Client: A tyrosine on one of the target's strands sits among several of my antibody's loops. The target is an efflux RND transporter permease subunit from Escherichia coli, possibly just one domain: PSIKISATYTGASAQTLENSVTQVIEQQLTGLDNLLYFTSTSSSDGSVSINVTCEQGTDPDTAQVQVQNKVQQAESRLPTEVQQSGITVEKSQSN

My starting Fv is: VH: EVQLVESGGGLVQPGGSLRLSCAASGYTSSFRLMHWVRQAPGKGLEWIGGIDTYDGHTIFSPKFKGRFTISADTSKNTAYLQMNSLRAEDTAVYYCARLTSRGTFDYWGQGTLVTVSS VL: DIQMTQSPSSLSASVGDRVTITCRASSSIDDRLLHWYQQKPGKAPKLLIYSASTLQSGVPSRFSGSRSGTDFTLTISSLQPEDFATYYCQQGSYRDFRTTFGQGTKVEIK

Co-folded model of the target and the binder:
Amino acid sequence: PSIKISATYTGASAQTLENSVTQVIEQQLTGLDNLLYFTSTSSSDGSVSINVTCEQGTDPDTAQVQVQNKVQQAESRLPTEVQQSGITVEKSQSN
Amino acid sequence: EVQLVESGGGLVQPGGSLRLSCAASGYTSSFRLMHWVRQAPGKGLEWIGGIDTYDGHTIFSPKFKGRFTISADTSKNTAYLQMNSLRAEDTAVYYCARLTSRGTFDYWGQGTLVTVSS
Amino acid sequence: DIQMTQSPSSLSASVGDRVTITCRASSSIDDRLLHWYQQKPGKAPKLLIYSASTLQSGVPSRFSGSRSGTDFTLTISSLQPEDFATYYCQQGSYRDFRTTFGQGTKVEIK
Repeated sequence: PSIKISATYTGASAQTLENSVTQVIEQQLTGLDNLLYFTSTSSSDGSVSINVTCEQGTDPDTAQVQVQNKVQQAESRLPTEVQQSGITVEKSQSN
Repeated sequence: EVQLVESGGGLVQPGGSLRLSCAASGYTSSFRLMHWVRQAPGKGLEWIGGIDTYDGHTIFSPKFKGRFTISADTSKNTAYLQMNSLRAEDTAVYYCARLTSRGTFDYWGQGTLVTVSS
Repeated sequence: DIQMTQSPSSLSASVGDRVTITCRASSSIDDRLLHWYQQKPGKAPKLLIYSASTLQSGVPSRFSGSRSGTDFTLTISSLQPEDFATYYCQQGSYRDFRTTFGQGTKVEIK
């Protein structure tokens, strides 16, 4: 299964997003037991998308909860605007 | 019980092409992160690239981008390395290996020798 | 990409010696992403240590791994005849499953 993390930091450059949002979240993701890899995009429109790919056979609902918990662990280190806009964690329709 | 078997190696002239195969067996689920690693005679291990066999997403070491491509056929549990415009320095043993969630290579094939010589 | 530099590139040692091999990362990496392999001539590499310090199943306890800063160390406490081989460190990555190997350290009989 895949889990998508989405966040927005309006007005931020792609580099600022990468440094202050994407990498901060990714640091927490390395603690997931079922993680195969993740891919990410830090866009000049202020959006961040991280796609977390888990091992075959991982329960999608369990994976979503685990990713949500890791994102929450990073939340206080994110810019205030990002915290206020919120971060979404959803199961991906990659099939 | 998981086995990886490379095939397709041999002698090829400079400028030629060769396709290597890596057949995986001994499991029922798709083998996801398949990688190619080569080793020239007397030299160290050199990572070429890999593929997620689920969606065909590939990555390459910058050195190999352009001349080599990686693909997979999930119905056969097989990954492929297509090598074009071969040069003498491409002479090596080519291994396929599975990358685990820990980031380790836990299963390796026996290797297949590619010799590029006129 | 983070560069991995192994030292020494080769060494000569006697049975019973303590052998130390270092892999230096160009920047700080997570312990979980650094692994060690043994390769004997004509064979595929064999995983010895994963996540910097955890022994792979079936690997003798004379092998150990440790870290100090950006230096990761493989130690063989008392070299045995079967330990004459080439050793590689490997860096993994969770970002887009990239990886790389150190250039290797050949351990030869003195």

Consultant: That is target Tyr37, numbering each chain sequentially. Heavy Leu33, heavy Asp52 and light Phe97 surround it, while CDR-L3 pairs backbone to backbone with neighbouring target Phe38. Every structure and outcome here is a computed estimate, not a measurement.

Client: What does heavy D55E do, in CDR-H2?

Consultant: Predicted affinity increases, and this mutant becomes the working design. Aspartate only grazes target Tyr37; the longer glutamate also brushes target Ser2 and Asn95. Heavy Tyr54 settles against target Gln56, so the benefit may be indirect.

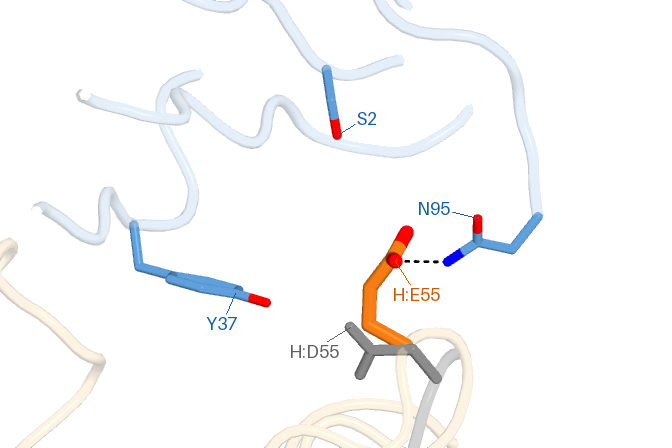
Heavy D55E near target Ser2, Tyr37 and Asn95, with the old side chain gray, the new one orange and target residues blue. Here and below, any dashes link polar atoms that lie close in one sampled model; the discussion ignores those that don't recur across predictions.

Client: And heavy H57Y with light R98P?

Consultant: The modelled interface deteriorates sharply, leaving no reliable binding arrangement. Heavy His57 rests on target Thr39, while light Arg98 has no lasting contact. Proline might distort CDR-L3, but this mutant cannot separate the substitutions.

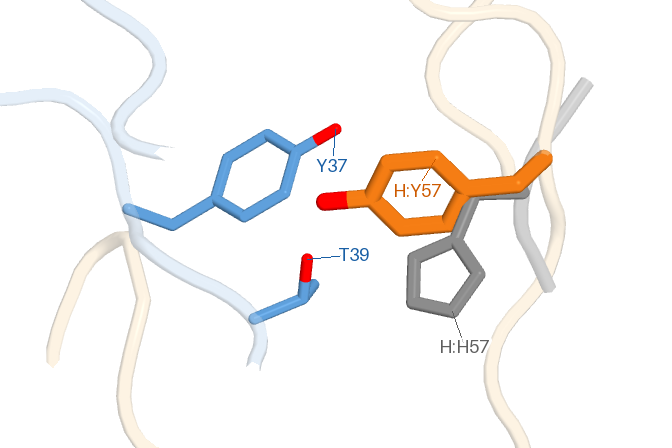
Heavy H57Y, laid onto the earlier pose, with target Tyr37 and Thr39.

Client: How about heavy R32G with light R95I?

Consultant: That is a much poorer predicted binder. Glycine gives up heavy Arg32's contact with target Leu36. Isoleucine still touches target Phe38, but loses light Arg95's salt bridges to target Glu18 and Glu26 and its hydrogen bond to Ser40. Either loss could matter.

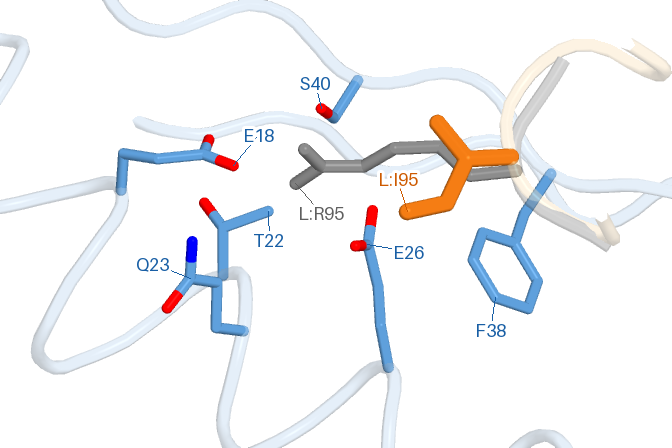
Light R95I with target Glu18, Glu26, Phe38 and Ser40.

Client: What about light Y94V/R95N?

Consultant: It scores far below the working design and cannot be placed with confidence. Light Tyr94 lies against target Thr30, Leu35 and Phe38. Valine offers less surface, and asparagine lacks arginine's reach and charge, so both may contribute.

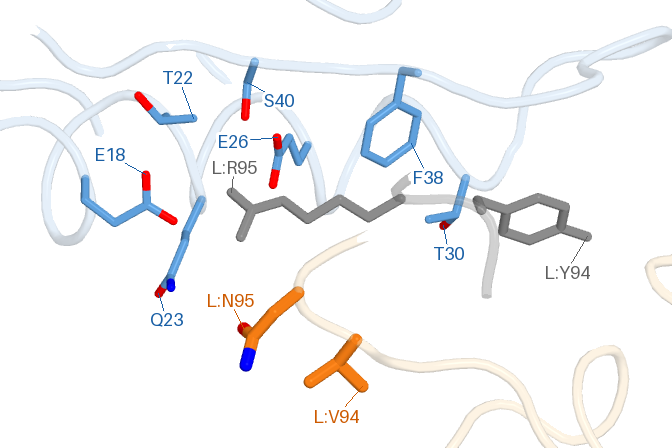
Light Y94V/R95N, laid onto the earlier pose, with target Glu18, Glu26, Thr30 and Phe38.

Client: Suppose I make heavy E55N?

Consultant: Predicted affinity is essentially unchanged, so glutamate stays. Asparagine hydrogen-bonds to target Tyr37, while heavy Tyr54 shifts from target Gln56 to Asn95. An added hydrogen bond need not bring a net gain.

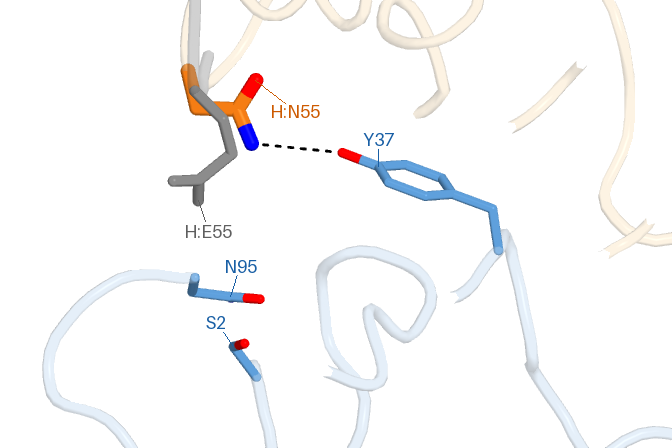
Heavy E55N with target Ser2, Tyr37 and Asn95.

Client: And heavy D52E, in the same loop?

Consultant: This mutant is expected to be a weaker binder. Glutamate still leans on target Tyr37 but loses aspartate's hydrogen bond to it. The charge is the same, so the extra carbon probably misplaces the carboxylate.

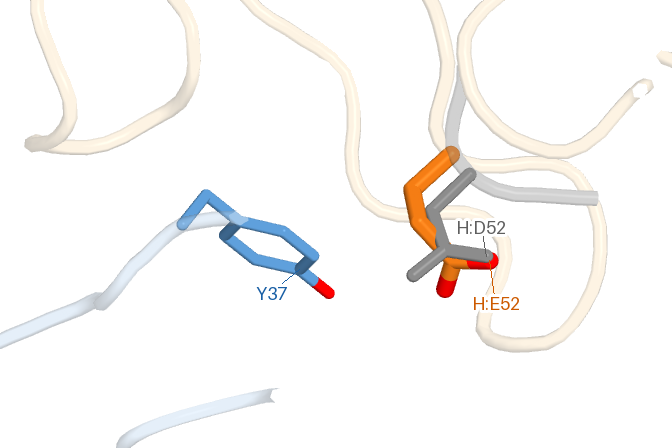
Heavy D52E beside target Tyr37.

Client: What happens with heavy R32K, in CDR-H1?

Consultant: Predicted affinity decreases. Both side chains lie against target Leu36, so the contacts do not explain it. Positive charge alone seems insufficient; arginine's flat guanidinium group may fit better.

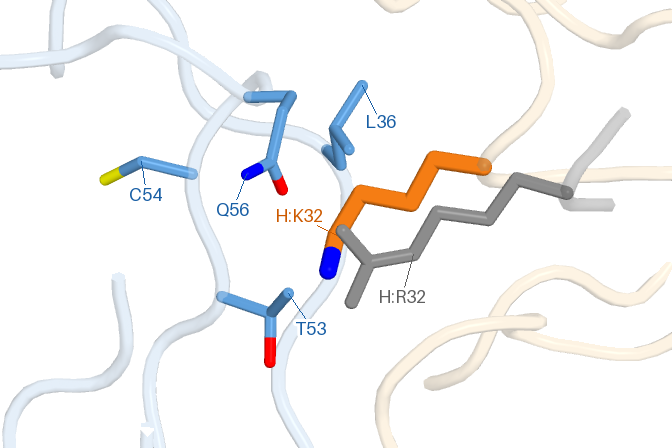
Heavy R32K with target Leu36, Thr53, Cys54 and Gln56.

Client: How does light R95N/D96N fare?

Consultant: It is a far poorer predicted binder, with no dependable pose. Light Asp96 hydrogen-bonds to target Phe38 through its backbone, which asparagine could also do. That makes the loss of light Arg95's salt bridges the likelier cause, though it is not isolated.

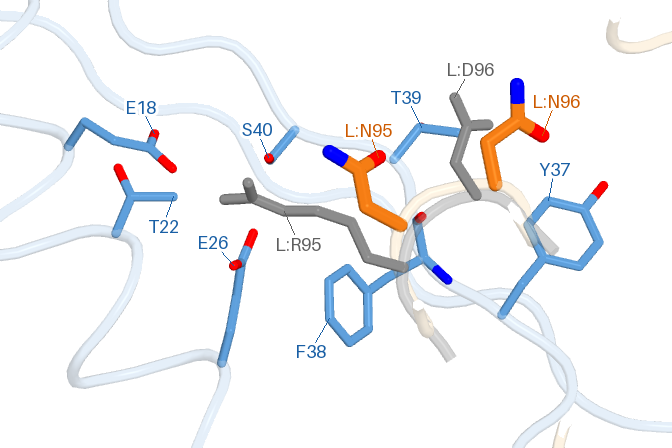
Light R95N/D96N with target Glu18, Glu26, Phe38 and Ser40.

Client: And light R95Y alone?

Consultant: Predicted affinity decreases steeply, and the placement is again uncertain. Tyrosine could in principle lie against target Phe38, but cannot form salt bridges with Glu18 and Glu26. Every replacement here removes the positive charge, which those acidic helix residues seem to need.

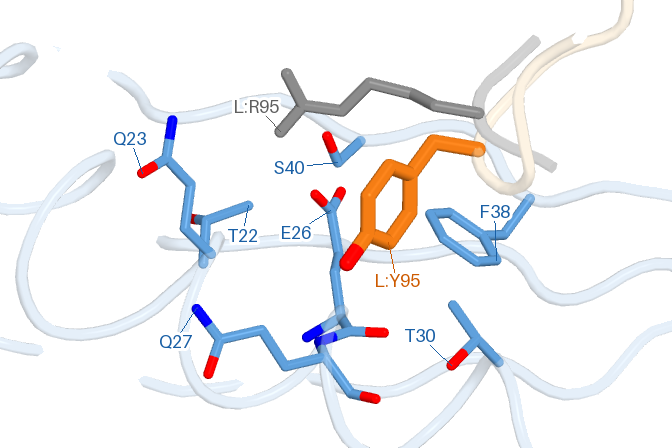
Light R95Y, laid onto the earlier pose, with target Glu26, Phe38 and Ser40.

Client: What about light Y94E?

Consultant: The modelled interface deteriorates severely, without a trustworthy pose. Glutamate replaces a ring with a charge beside target Thr30, Leu35 and Phe38, a largely nonpolar patch. Backbone pairing needs no particular side chain, so the tyrosine's own packing probably matters.

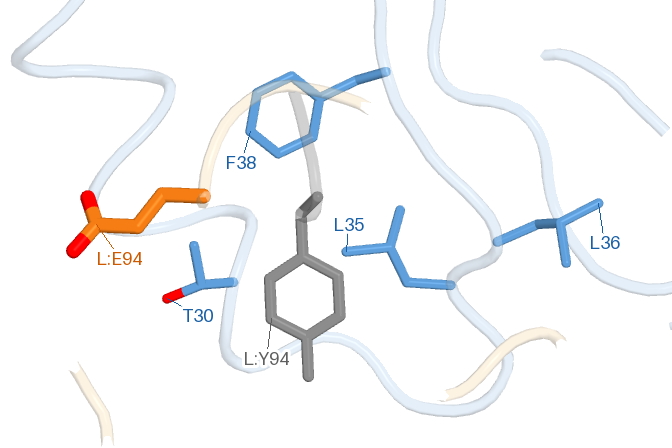
Light Y94E, laid onto the earlier pose, with target Thr30, Leu35, Leu36 and Phe38.

Client: And heavy S29M, in CDR-H1?

Consultant: It is expected to be a much weaker binder, and no convincing complex emerges. Serine only skims target Gln56, so contacts offer little explanation. The larger methionine might disturb the loop's shape.

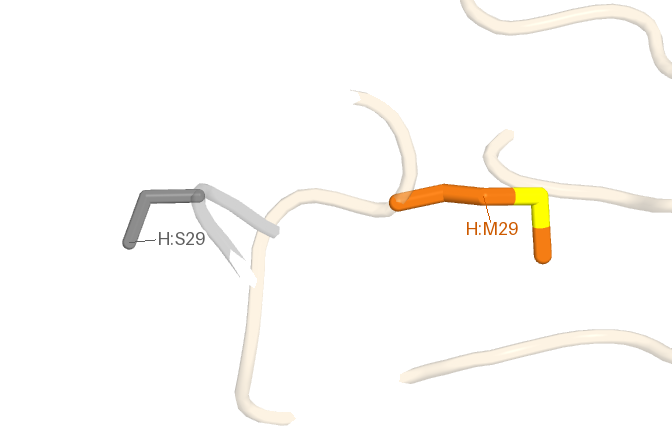
Heavy S29M, laid onto the earlier pose, with no target residue close enough to draw.

Client: What does heavy Y54V do?

Consultant: It scores level with the working design, which keeps tyrosine. Valine loses both the packing and the hydrogen bond to target Gln56. That contact appears dispensable, making it a doubtful explanation for the gain from heavy D55E.

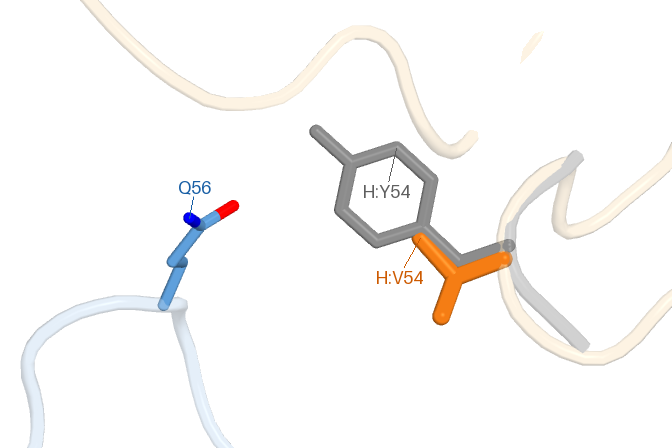
Heavy Y54V near target Gln56.

Client: And heavy E55M?

Consultant: The modelled interface is about as good, and glutamate stays. Methionine grazes target Ser2 and Tyr37, while heavy Tyr54 stops resting on target Gln56. With asparagine also tolerated, this position seems not to need a charge. Why aspartate does less well remains unclear.

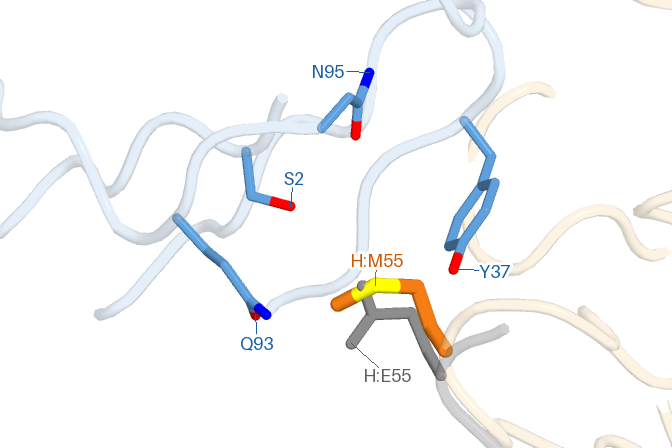
Heavy E55M with target Ser2, Tyr37, Gln93 and Asn95.

Client: How about heavy S101R with light F97M?

Consultant: This is a better predicted binder and becomes the working design. In CDR-H3, arginine turns serine's hydrogen bond with target Glu55 into a salt bridge. Methionine keeps phenylalanine's contact with target Tyr37, and light Arg32 picks up a hydrogen bond to target Thr30. The charge pairing is a plausible cause, but neither substitution is tested alone.

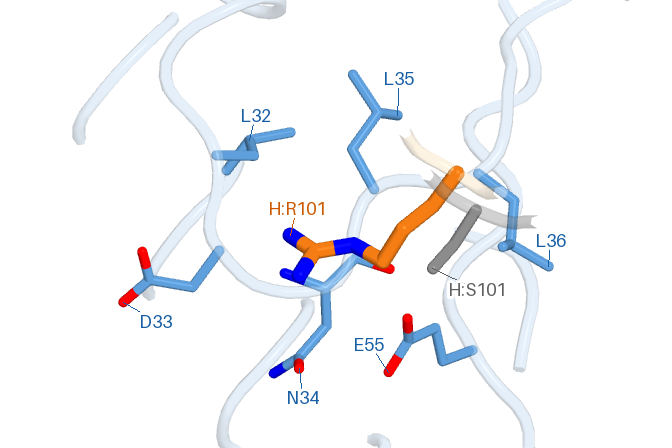
Heavy S101R with target Asp33, Leu36 and Glu55.

Client: What about heavy H57Y by itself?

Consultant: Predicted affinity holds steady, so histidine stays. Either ring lies against target Tyr37 and Thr39. Light Arg95 gains packing on target Glu26, while light Arg32 loses a hydrogen bond to target Thr30. This points to light R98P as the problem in the earlier pair, although the background now differs.

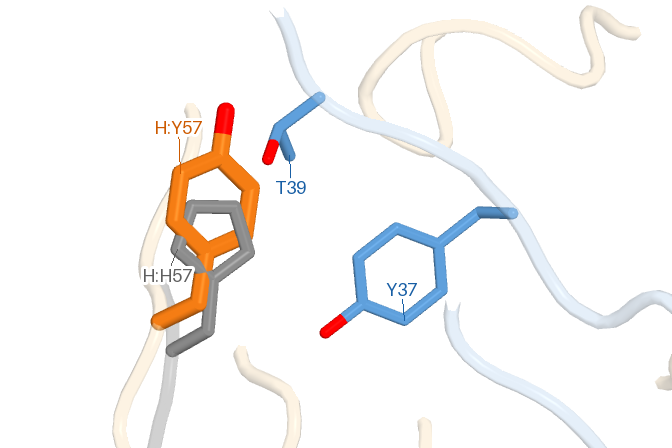
Heavy H57Y with target Tyr37 and Thr39.

Client: And heavy R32F?

Consultant: It scores below the working design. Phenylalanine keeps the contact with target Leu36 and adds Gln56, and heavy Glu55 hydrogen-bonds to target Ser2, but light Arg32 loses a hydrogen bond to target Thr30. As with lysine, merely touching target Leu36 seems insufficient to replace arginine.

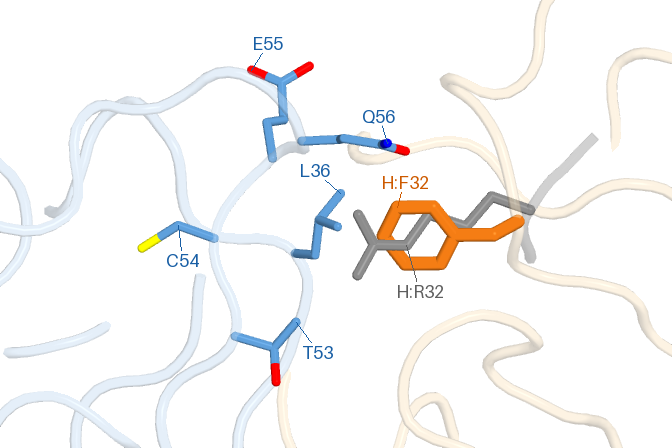
Heavy R32F with target Leu36, Glu55 and Gln56.

Client: What does heavy G103Q do, in CDR-H3?

Consultant: The modelled interface improves, and this mutant becomes the working design. Glycine makes no lasting contact, whereas glutamine hydrogen-bonds to the backbone of target Leu36. Its amide probably has the reach to satisfy an available polar group on that strand.

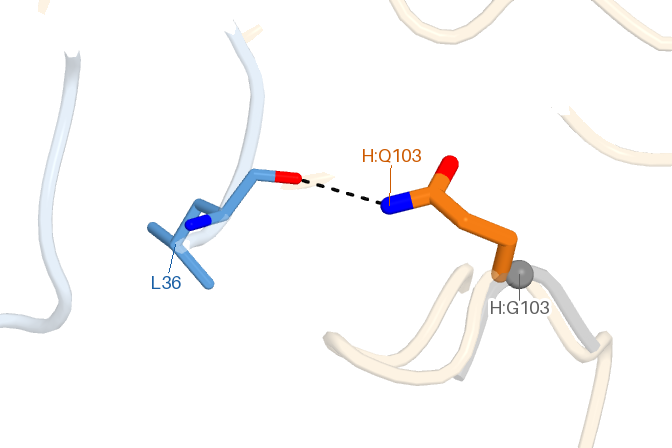
Heavy G103Q beside target Leu36.

Client: Which design is best overall?

Consultant: The one carrying heavy D55E/S101R/G103Q and light F97M. It is expected to be a much stronger binder than the start, and its modelled interface is confident. Its sequence is: VH: EVQLVESGGGLVQPGGSLRLSCAASGYTSSFRLMHWVRQAPGKGLEWIGGIDTYEGHTIFSPKFKGRFTISADTSKNTAYLQMNSLRAEDTAVYYCARLTRRQTFDYWGQGTLVTVSS VL: DIQMTQSPSSLSASVGDRVTITCRASSSIDDRLLHWYQQKPGKAPKLLIYSASTLQSGVPSRFSGSRSGTDFTLTISSLQPEDFATYYCQQGSYRDMRTTFGQGTKVEIK

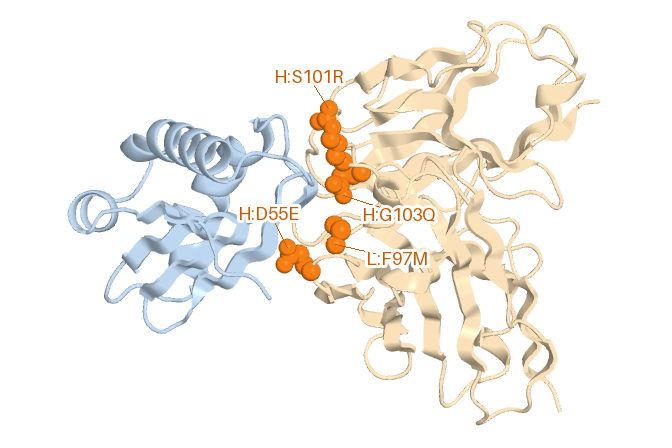
The final complex, with the target pale blue, the binder pale orange and side chains that differ from the start as orange spheres.

Client: So what does this target want from a binder?

Consultant: The predictions favor a CDR-L3 paired with the backbone of target Phe38, with an aromatic ring at light 94 against target Thr30, Leu35 and Phe38, and arginine at light 95 bridging target Glu18 and Glu26. Around target Tyr37, they favor the short aspartate at heavy 52, with nonpolar packing from heavy 33 and light 97. Target Leu36 suits arginine at heavy 32 against it and glutamine at heavy 103 bonding to its backbone. Arginine at heavy 101, facing target Glu55, also looks useful, though it arrives together with light Met97.

Heavy 54, 55 and 57 tolerate some variety, although glutamate scores above aspartate at 55. The predictions argue against removing the charge at light 95, putting an acid at light 94, lengthening heavy Asp52, replacing heavy Arg32, or placing methionine at heavy 29, and probably against proline at light 98.